Engineer: The target is the copper chaperone PCu(A)C from Sphingomonadales, possibly just one domain of it: MLKKMRKSHSRQAMLGFLAVLAACDTSPRVEAEDAVITLPALAGRPGAAYFRLETNQAGDRLLRVETDAAGRAELHETMTAGGMAGMAPLASAPFDTDGTLAFTPGGRHAMLFDMKPGFAAGSKAKMTFTFEKAPPLTIVADVRGPGQGSADHQGH

The starting design is a 73-residue minibinder: MRRRRFLPPQVKIYRDEERGEVVVEFSVILIDETDEGVKLLEKRLTLRYPEMPSEDTIEQITRYLMYELSQEN

This is the structural model for those sequences.
Amino acid sequence: MLKKMRKSHSRQAMLGFLAVLAACDTSPRVEAEDAVITLPALAGRPGAAYFRLETNQAGDRLLRVETDAAGRAELHETMTAGGMAGMAPLASAPFDTDGTLAFTPGGRHAMLFDMKPGFAAGSKAKMTFTFEKAPPLTIVADVRGPGQGSADHQGH
Amino acid sequence: MRRRRFLPPQVKIYRDEERGEVVVEFSVILIDETDEGVKLLEKRLTLRYPEMPSEDTIEQITRYLMYELSQEN
């Protein structure tokens, strides 16, 4: 009896069923995984952020990364061609055609400048990602410490 | 046209047995090609650790040295 009252009309039941299927999430959305902030390996120098993003939105791109652990972030890419390495700033980073975007050691990274005190290894920090199409995503990233060393000499 | 490229970064790791330390020597070379010729710019850094640093640490330092060189005119 209660089941029949939830079914108003055969047309509306069919449209309701289709509306339930059409209510499958089609809004632009990004998910993040493996988000890490690495503290500076040298005191007073930049840290780094690494992460993997997945989108349901074709043709989207990452525009900016921000964190409460740093004053600013810059996106950069390292590449190798013809036995030579390159490093270039990225104004944006497009998702691959499979909807993925990876910032991993040896590739793309976010350099974190003006690291703020109070973020020790093992702590958490917020990261906010701004996209061209999807709404901003804010997540919690793990803060990890690098190895430490004392400088002997820095050449020109 | 200006073109800037890095030689593969060089990282030399060895033990200093007198001090009981691991020594990591970084060398990053930027080839800077301009209309006026070719320049080589180098950044060196030597660090000492009580034990072998992680690969992530070495990569972060290498990237930072590349970044510093890329900011020189």

How does it sit on the target?

Analyst: All the structures and binding effects here come from computational prediction, not laboratory measurement. The binder's helix lies across the target, with Q60 hydrogen bonding to the backbone of target L39 and A41, Y67 resting on target H76, M111 and F113, and E68 forming a salt bridge with target R45. The binder's first strand pairs through F6 with the backbone of target A85, while its fourth runs beside target S150 and D152.

Engineer: Does the R63M design bind better or worse than the starting one?

Analyst: Better; predicted binding improves. This helix position gives up a hydrogen bond to target Y50, keeps touching target M87 and H109, and now reaches M111 too. A flexible, uncharged side chain probably suits this methionine-rich patch. R63M becomes the running best.

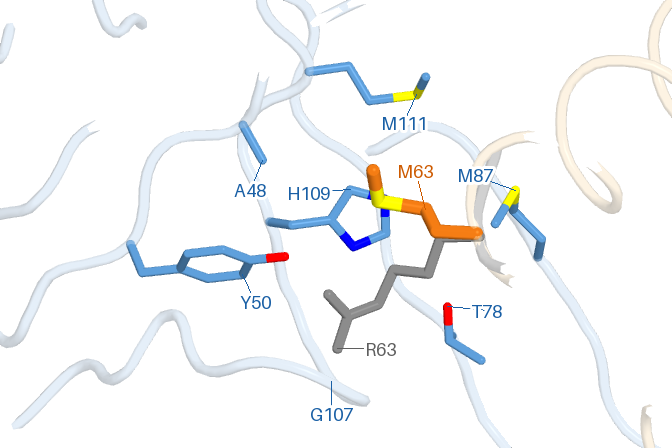
R63M beside target Y50, M87, H109 and M111, with the old side chain gray, the new one orange and target residues blue. Dashes in these pictures mark polar contacts in a single prediction; only those that persist from model to model count as bonds in the text.

Engineer: Would P8Y be a step backward?

Analyst: Yes, modelled binding worsens. In the binder loop after the first strand, tyrosine keeps proline's contact with target G83 and adds M84. However, the backbone bond to target A85 passes from binder F6 to L7, suggesting that the ring pushes the strand out of register. Proline stays.

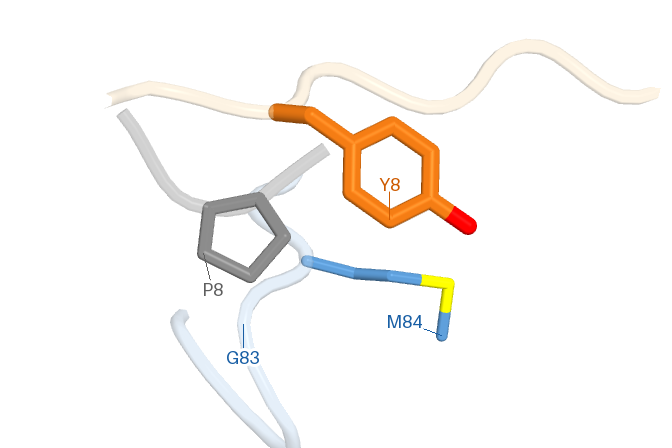
P8Y beside target G83 and M84.

Engineer: Is F6K+M63F bad news for binding?

Analyst: Yes, binding is expected to suffer. Lysine preserves the strand's contacts with target A85. On the helix, phenylalanine adds target H76 and T78, but binder M66 loses target M87 and binder I31 loses target M84. The ring may crowd its neighbours, though neither edit can be blamed alone. Both are dropped.

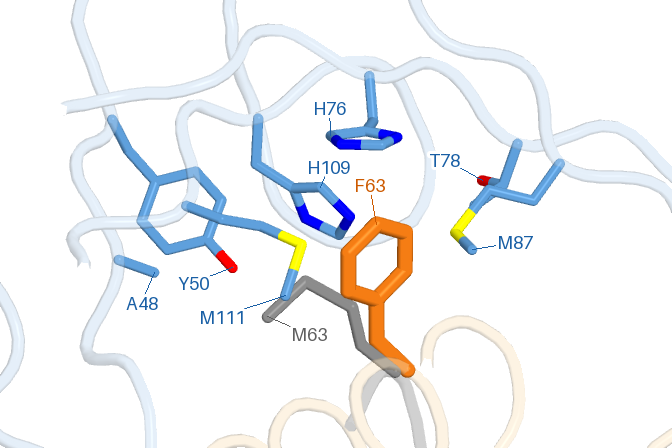
M63F among target H76, T78, M87, H109 and M111.

Engineer: With L45Q+Y64F, would the complex be more or less stable?

Analyst: About equally stable, by prediction. On the fourth strand, glutamine settles against target L42, which leucine only grazes. On the helix, phenylalanine loses tyrosine's hydrogen bond to the backbone of target P46 but adds target L42 and M111. These changes may offset each other, and the running best stands.

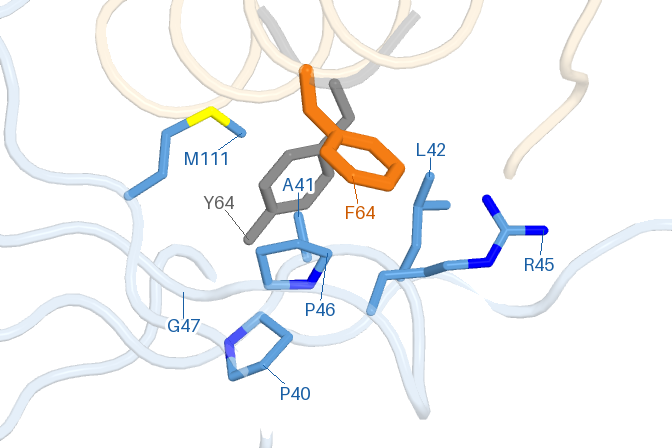
Y64F near target L42, R45, P46 and M111.

Engineer: Is the R48T design a better binder than the running best?

Analyst: No, they're predicted to be on par. Arginine on the fourth strand makes a backbone bond with target S150 and a salt bridge with target D152. Threonine holds neither, and binder T46 also lets go of D152. That end of the target seems to contribute little. The edit is not kept.

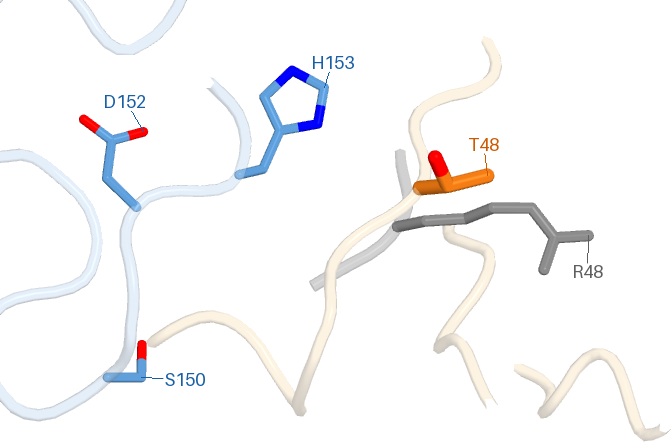
R48T near target S150, D152 and H153.

Engineer: Does the P8E design bind the target better or worse than the running best?

Analyst: Neither; it's computed to be about the same. Glutamate adds contact with target T80 and a backbone hydrogen bond to target G83. Unlike proline, it has a backbone NH to donate, but the new contacts bring no evident benefit, so the running best is unchanged.

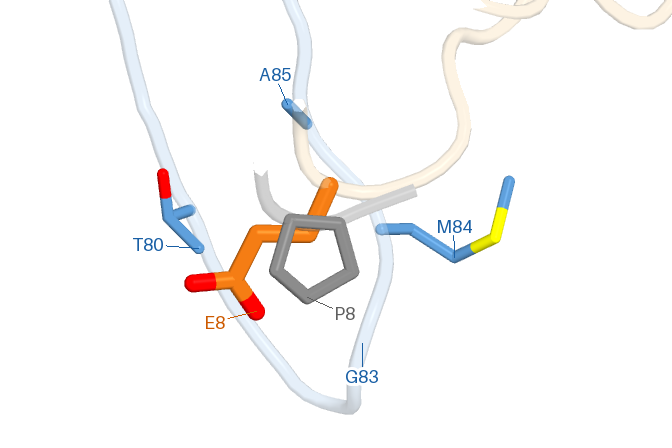
P8E beside target T80, G83 and M84.

Engineer: Would E59K+E68I set the binder back?

Analyst: No, the prediction is more like standing still. Both sit on the helix. Lysine stays against target P105 but loses the hydrogen bond to the backbone of target G106, while isoleucine gives up the salt bridge with target R45. Those bonds may be dispensable, or the edits may compensate for each other. Neither carries forward.

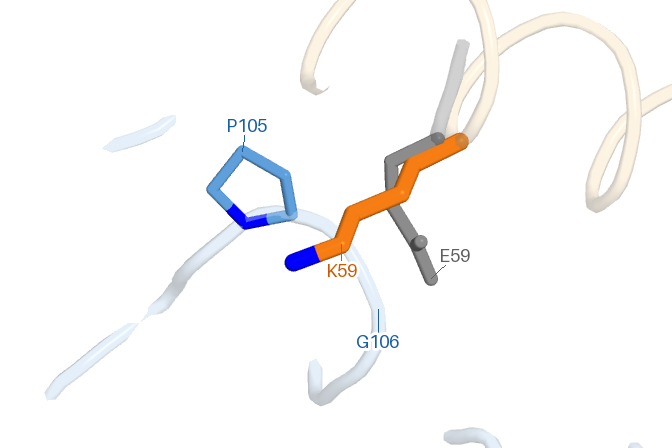
E59K beside target P105 and G106.

Engineer: Is P8K+E59R bad news?

Analyst: No, good news: predicted binding rises. Lysine makes a backbone bond with target G83, while arginine keeps target P105 and loses the bond to G106. Binder Y64 also gains packing and a hydrogen bond at target A41. Since P8E makes the same G83 bond without benefit, that bond alone is an unlikely explanation. The credit belongs to the pair, and both join R63M in the running best.

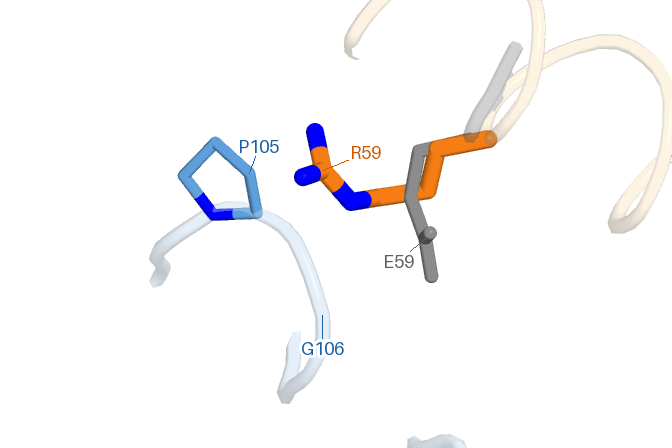
E59R beside target P105 and G106.

Engineer: If R5F+R59L went in, would the complex be more or less stable?

Analyst: Much less stable in the model. Leucine still touches target P105, but phenylalanine on the first strand loses arginine's contact with target M84. The backbone bond to target A85 slips from binder F6 to L7, as with P8Y. That shift may hurt, though its effect can't be separated from the loss of binder R59. Both edits are discarded.

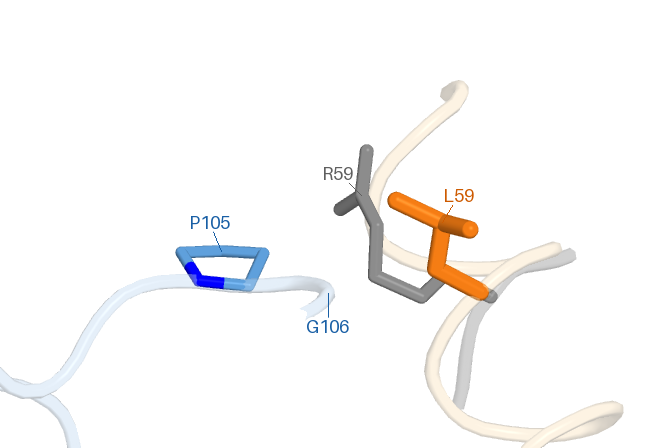
R59L beside target P105 and G106.

Engineer: Does R5A give a better binder than the running best?

Analyst: No, the two are on par in predicted binding. Arginine lies against target M84, whereas alanine only brushes M84 and A85. The long side chain therefore seems to add little, and losing that contact is unlikely to explain the previous design. R5 remains.

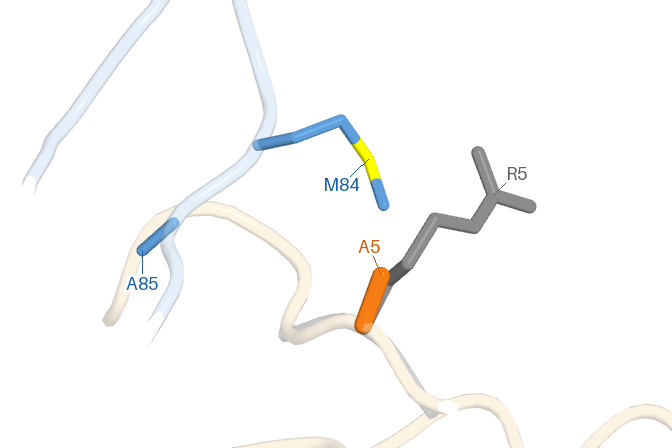
R5A beside target M84 and A85.

Engineer: I'm considering Y64Q. Does it bind better or worse?

Analyst: Far worse; expected binding drops sharply. Tyrosine covers target A41, L42, R45 and P46 and hydrogen bonds to the backbone of A41 and P46. Glutamine retains only the bond to P46. This target loop probably needs a nonpolar surface against it, which a polar amide supplies poorly. The edit is rejected.

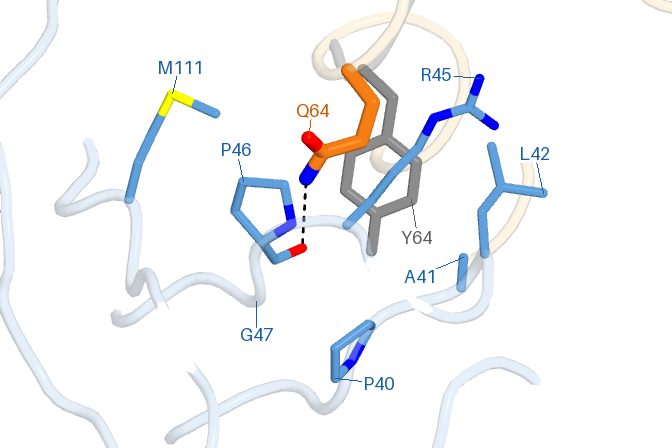
Y64Q near target A41, L42, R45 and P46.

Engineer: Would Y67E be a step backward?

Analyst: Yes, a large one in predicted binding. From the helix, tyrosine spans target H76, M87, M111 and F113, while glutamate reaches only M87. The likely cost is both lost packing and a charge placed on a largely nonpolar surface. Tyrosine stays.

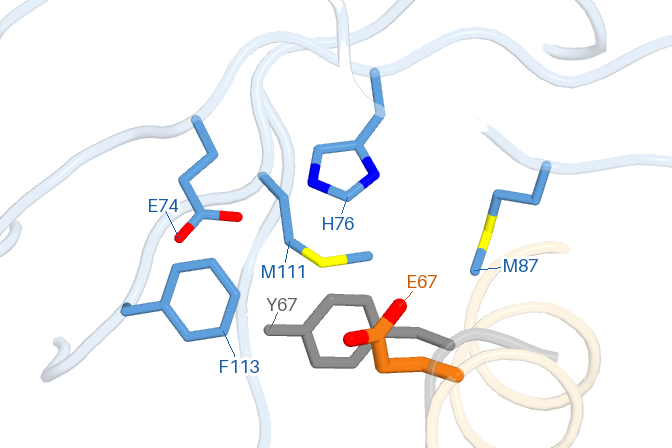
Y67E among target H76, M87, M111 and F113.

Engineer: Does R59S spell trouble for binding?

Analyst: Yes, computed binding suffers. Serine still touches target P105, so the local contacts explain little. Farther along the helix, binder Y64 loses its bonds to the backbone of target A41 and P46 and bonds to target R45 instead. Arginine may help seat the helix, and it is retained.

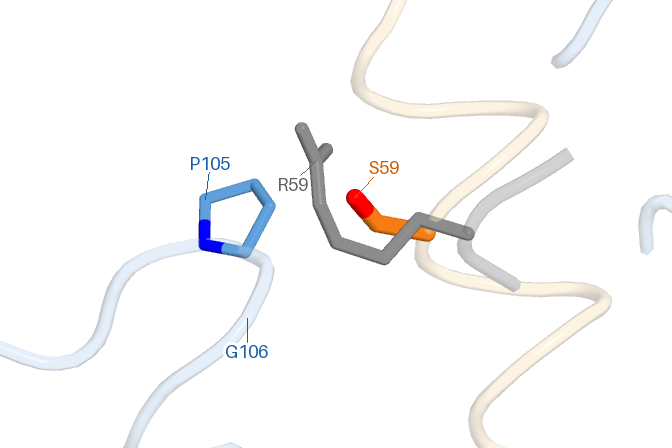
R59S beside target P105 and G106.

Engineer: Would F6W make the complex more or less stable?

Analyst: Less stable, the prediction says. Tryptophan keeps the first strand's backbone bond and packing with target A85 and extends to target G86 and M87. Nothing is visibly lost, so the contacts don't explain the drop. Touching more of the target is no guarantee of improvement, and F6 stays.

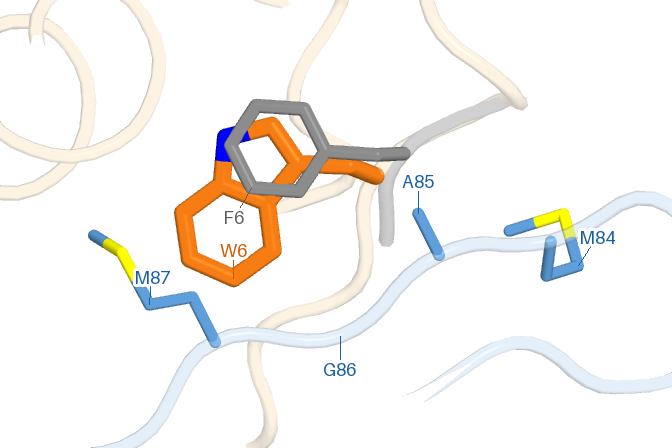
F6W beside target A85, G86 and M87.

Engineer: Is the Q60H design a better binder than the running best?

Analyst: No, it's predicted to be a far poorer one. This helix glutamine fits against target P40 and A41 and bonds to the backbone of A41. Histidine instead touches target T38 and bonds to target Y50, while binder L47 and I61 both lose target L42. Glutamine's flexible amide seems to anchor that loop in a way the ring can't, so it remains.

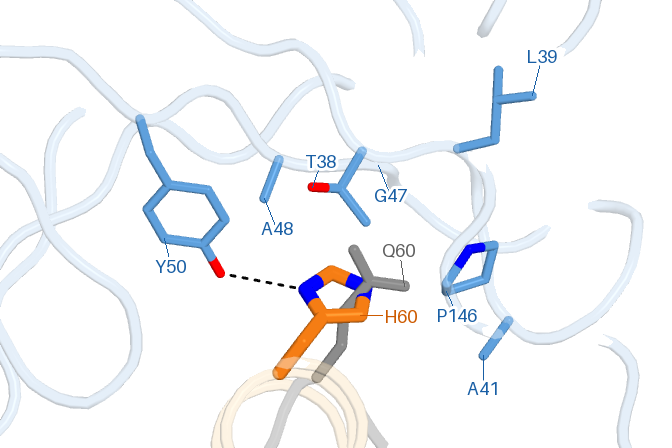
Q60H near target T38, L39, A41 and Y50.

Engineer: Does Y49F bind better or worse?

Analyst: Worse; modelled binding drops. Without its hydroxyl, this fourth-strand residue loses target G149 and has no lasting contact. Binder Y64 also comes away from target A41 and L42. The hydroxyl may help position the binder, though the link is indirect. The running best keeps Y49.

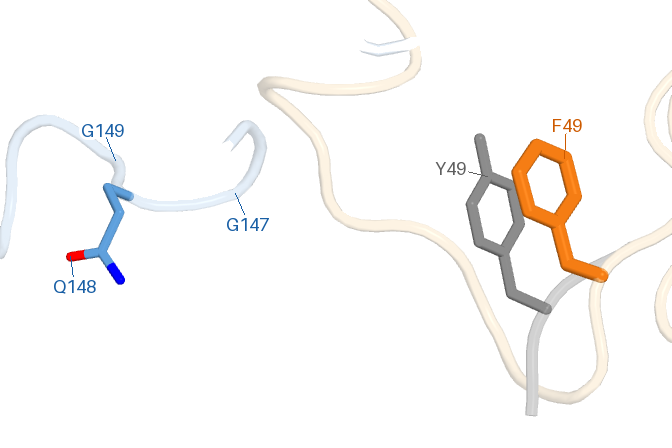
Y49F near target G147, Q148 and G149.

Engineer: Would K8F be a step backward?

Analyst: Yes, binding is predicted to worsen. Phenylalanine keeps the backbone bond to target G83 and adds contact with target T80, so no lost contact accounts for it. Together with P8Y, it suggests that this binder loop takes flexible polar side chains more readily than aromatic ones. Lysine stays.

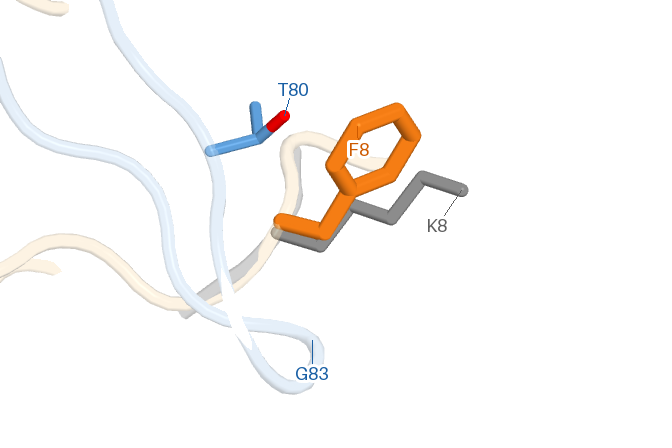
K8F beside target T80 and G83.

Engineer: Is Y64V bad news for binding?

Analyst: No, it's good news, as computed binding rises. Valine keeps target R45 and P46 but gives up A41, L42 and both of tyrosine's hydrogen bonds. Meanwhile, binder L45 closes onto target L42 and binder Q60 gains a bond to target T38, although binder K43 comes near the like charge of target R45. A compact nonpolar residue may let its neighbours settle closer. That fits glutamine doing badly and phenylalanine, alongside L45Q, changing little. Y64V joins the running best.

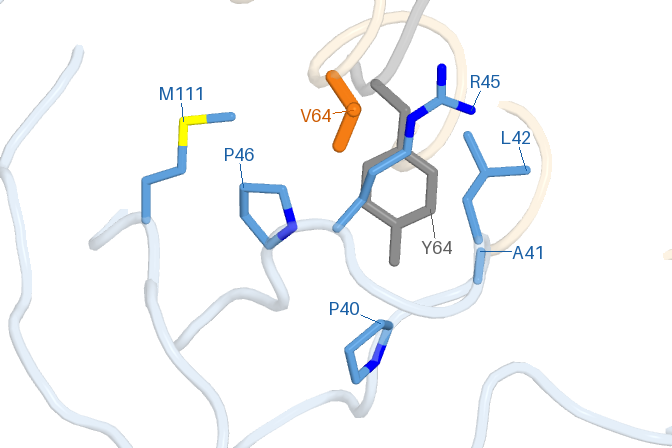
Y64V near target A41, L42, R45 and P46.

Engineer: With R5G+L45V, would the complex be more or less stable?

Analyst: Less stable, as modelled. Glycine scarcely reaches target M84, binder L7 loses that residue too, and the shorter valine no longer meets target L42. Glycine may loosen the first strand where alanine doesn't, or valine may leave a gap; this design can't distinguish them. Neither edit is kept.

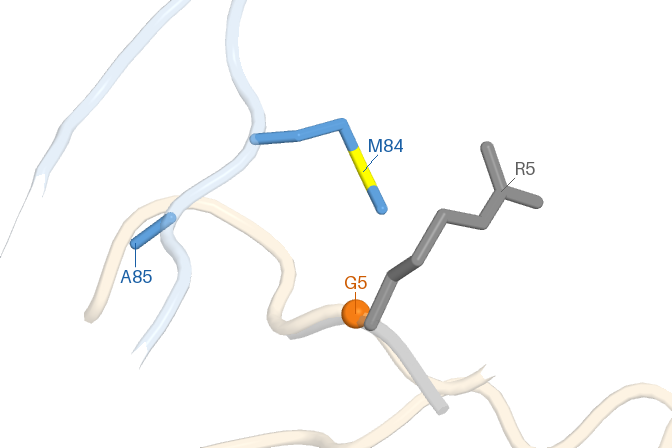
R5G beside target M84 and A85.

Engineer: Which design is best overall?

Analyst: The one carrying P8K+E59R+R63M+Y64V. It is predicted to bind far better than the start, with a confidently modelled interface. Its sequence is: MRRRRFLKPQVKIYRDEERGEVVVEFSVILIDETDEGVKLLEKRLTLRYPEMPSEDTIRQITMVLMYELSQEN

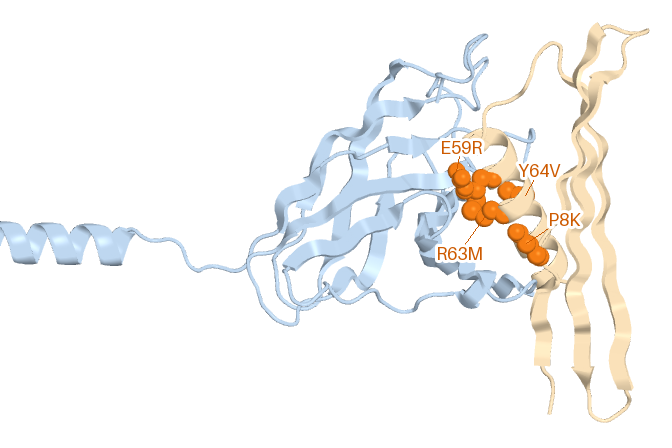
The whole final complex, with the target pale blue, the binder pale orange and side chains that differ from the start as orange spheres.

Engineer: What does this target want from a binder?

Analyst: The predictions favor a helix that combines a polar anchor with well-fitted nonpolar side chains. On the binder, that means glutamine at 60 for the backbone around target A41, and tyrosine at 67 across target H76, M111 and F113. Between them, it means methionine at 63 against target M87, H109 and M111, and a compact valine at 64 against target R45 and P46. Arginine at binder 59 does better than serine beside target P105.

They also favor a first strand held in register, with binder F6 paired to target A85 and a flexible polar residue such as K8 beside target G83. On the binder's fourth strand, Y49 is worth keeping, and possibly L45, while R48 appears to matter little, as does the R5 side chain on the first.

They argue against glutamine at binder 64, glutamate at 67, histidine at 60, tryptophan at 6 and aromatic rings at 8. Extra bulk often adds contacts here without improving predicted binding, so each side chain is best judged by how well it lets the rest of the interface fit.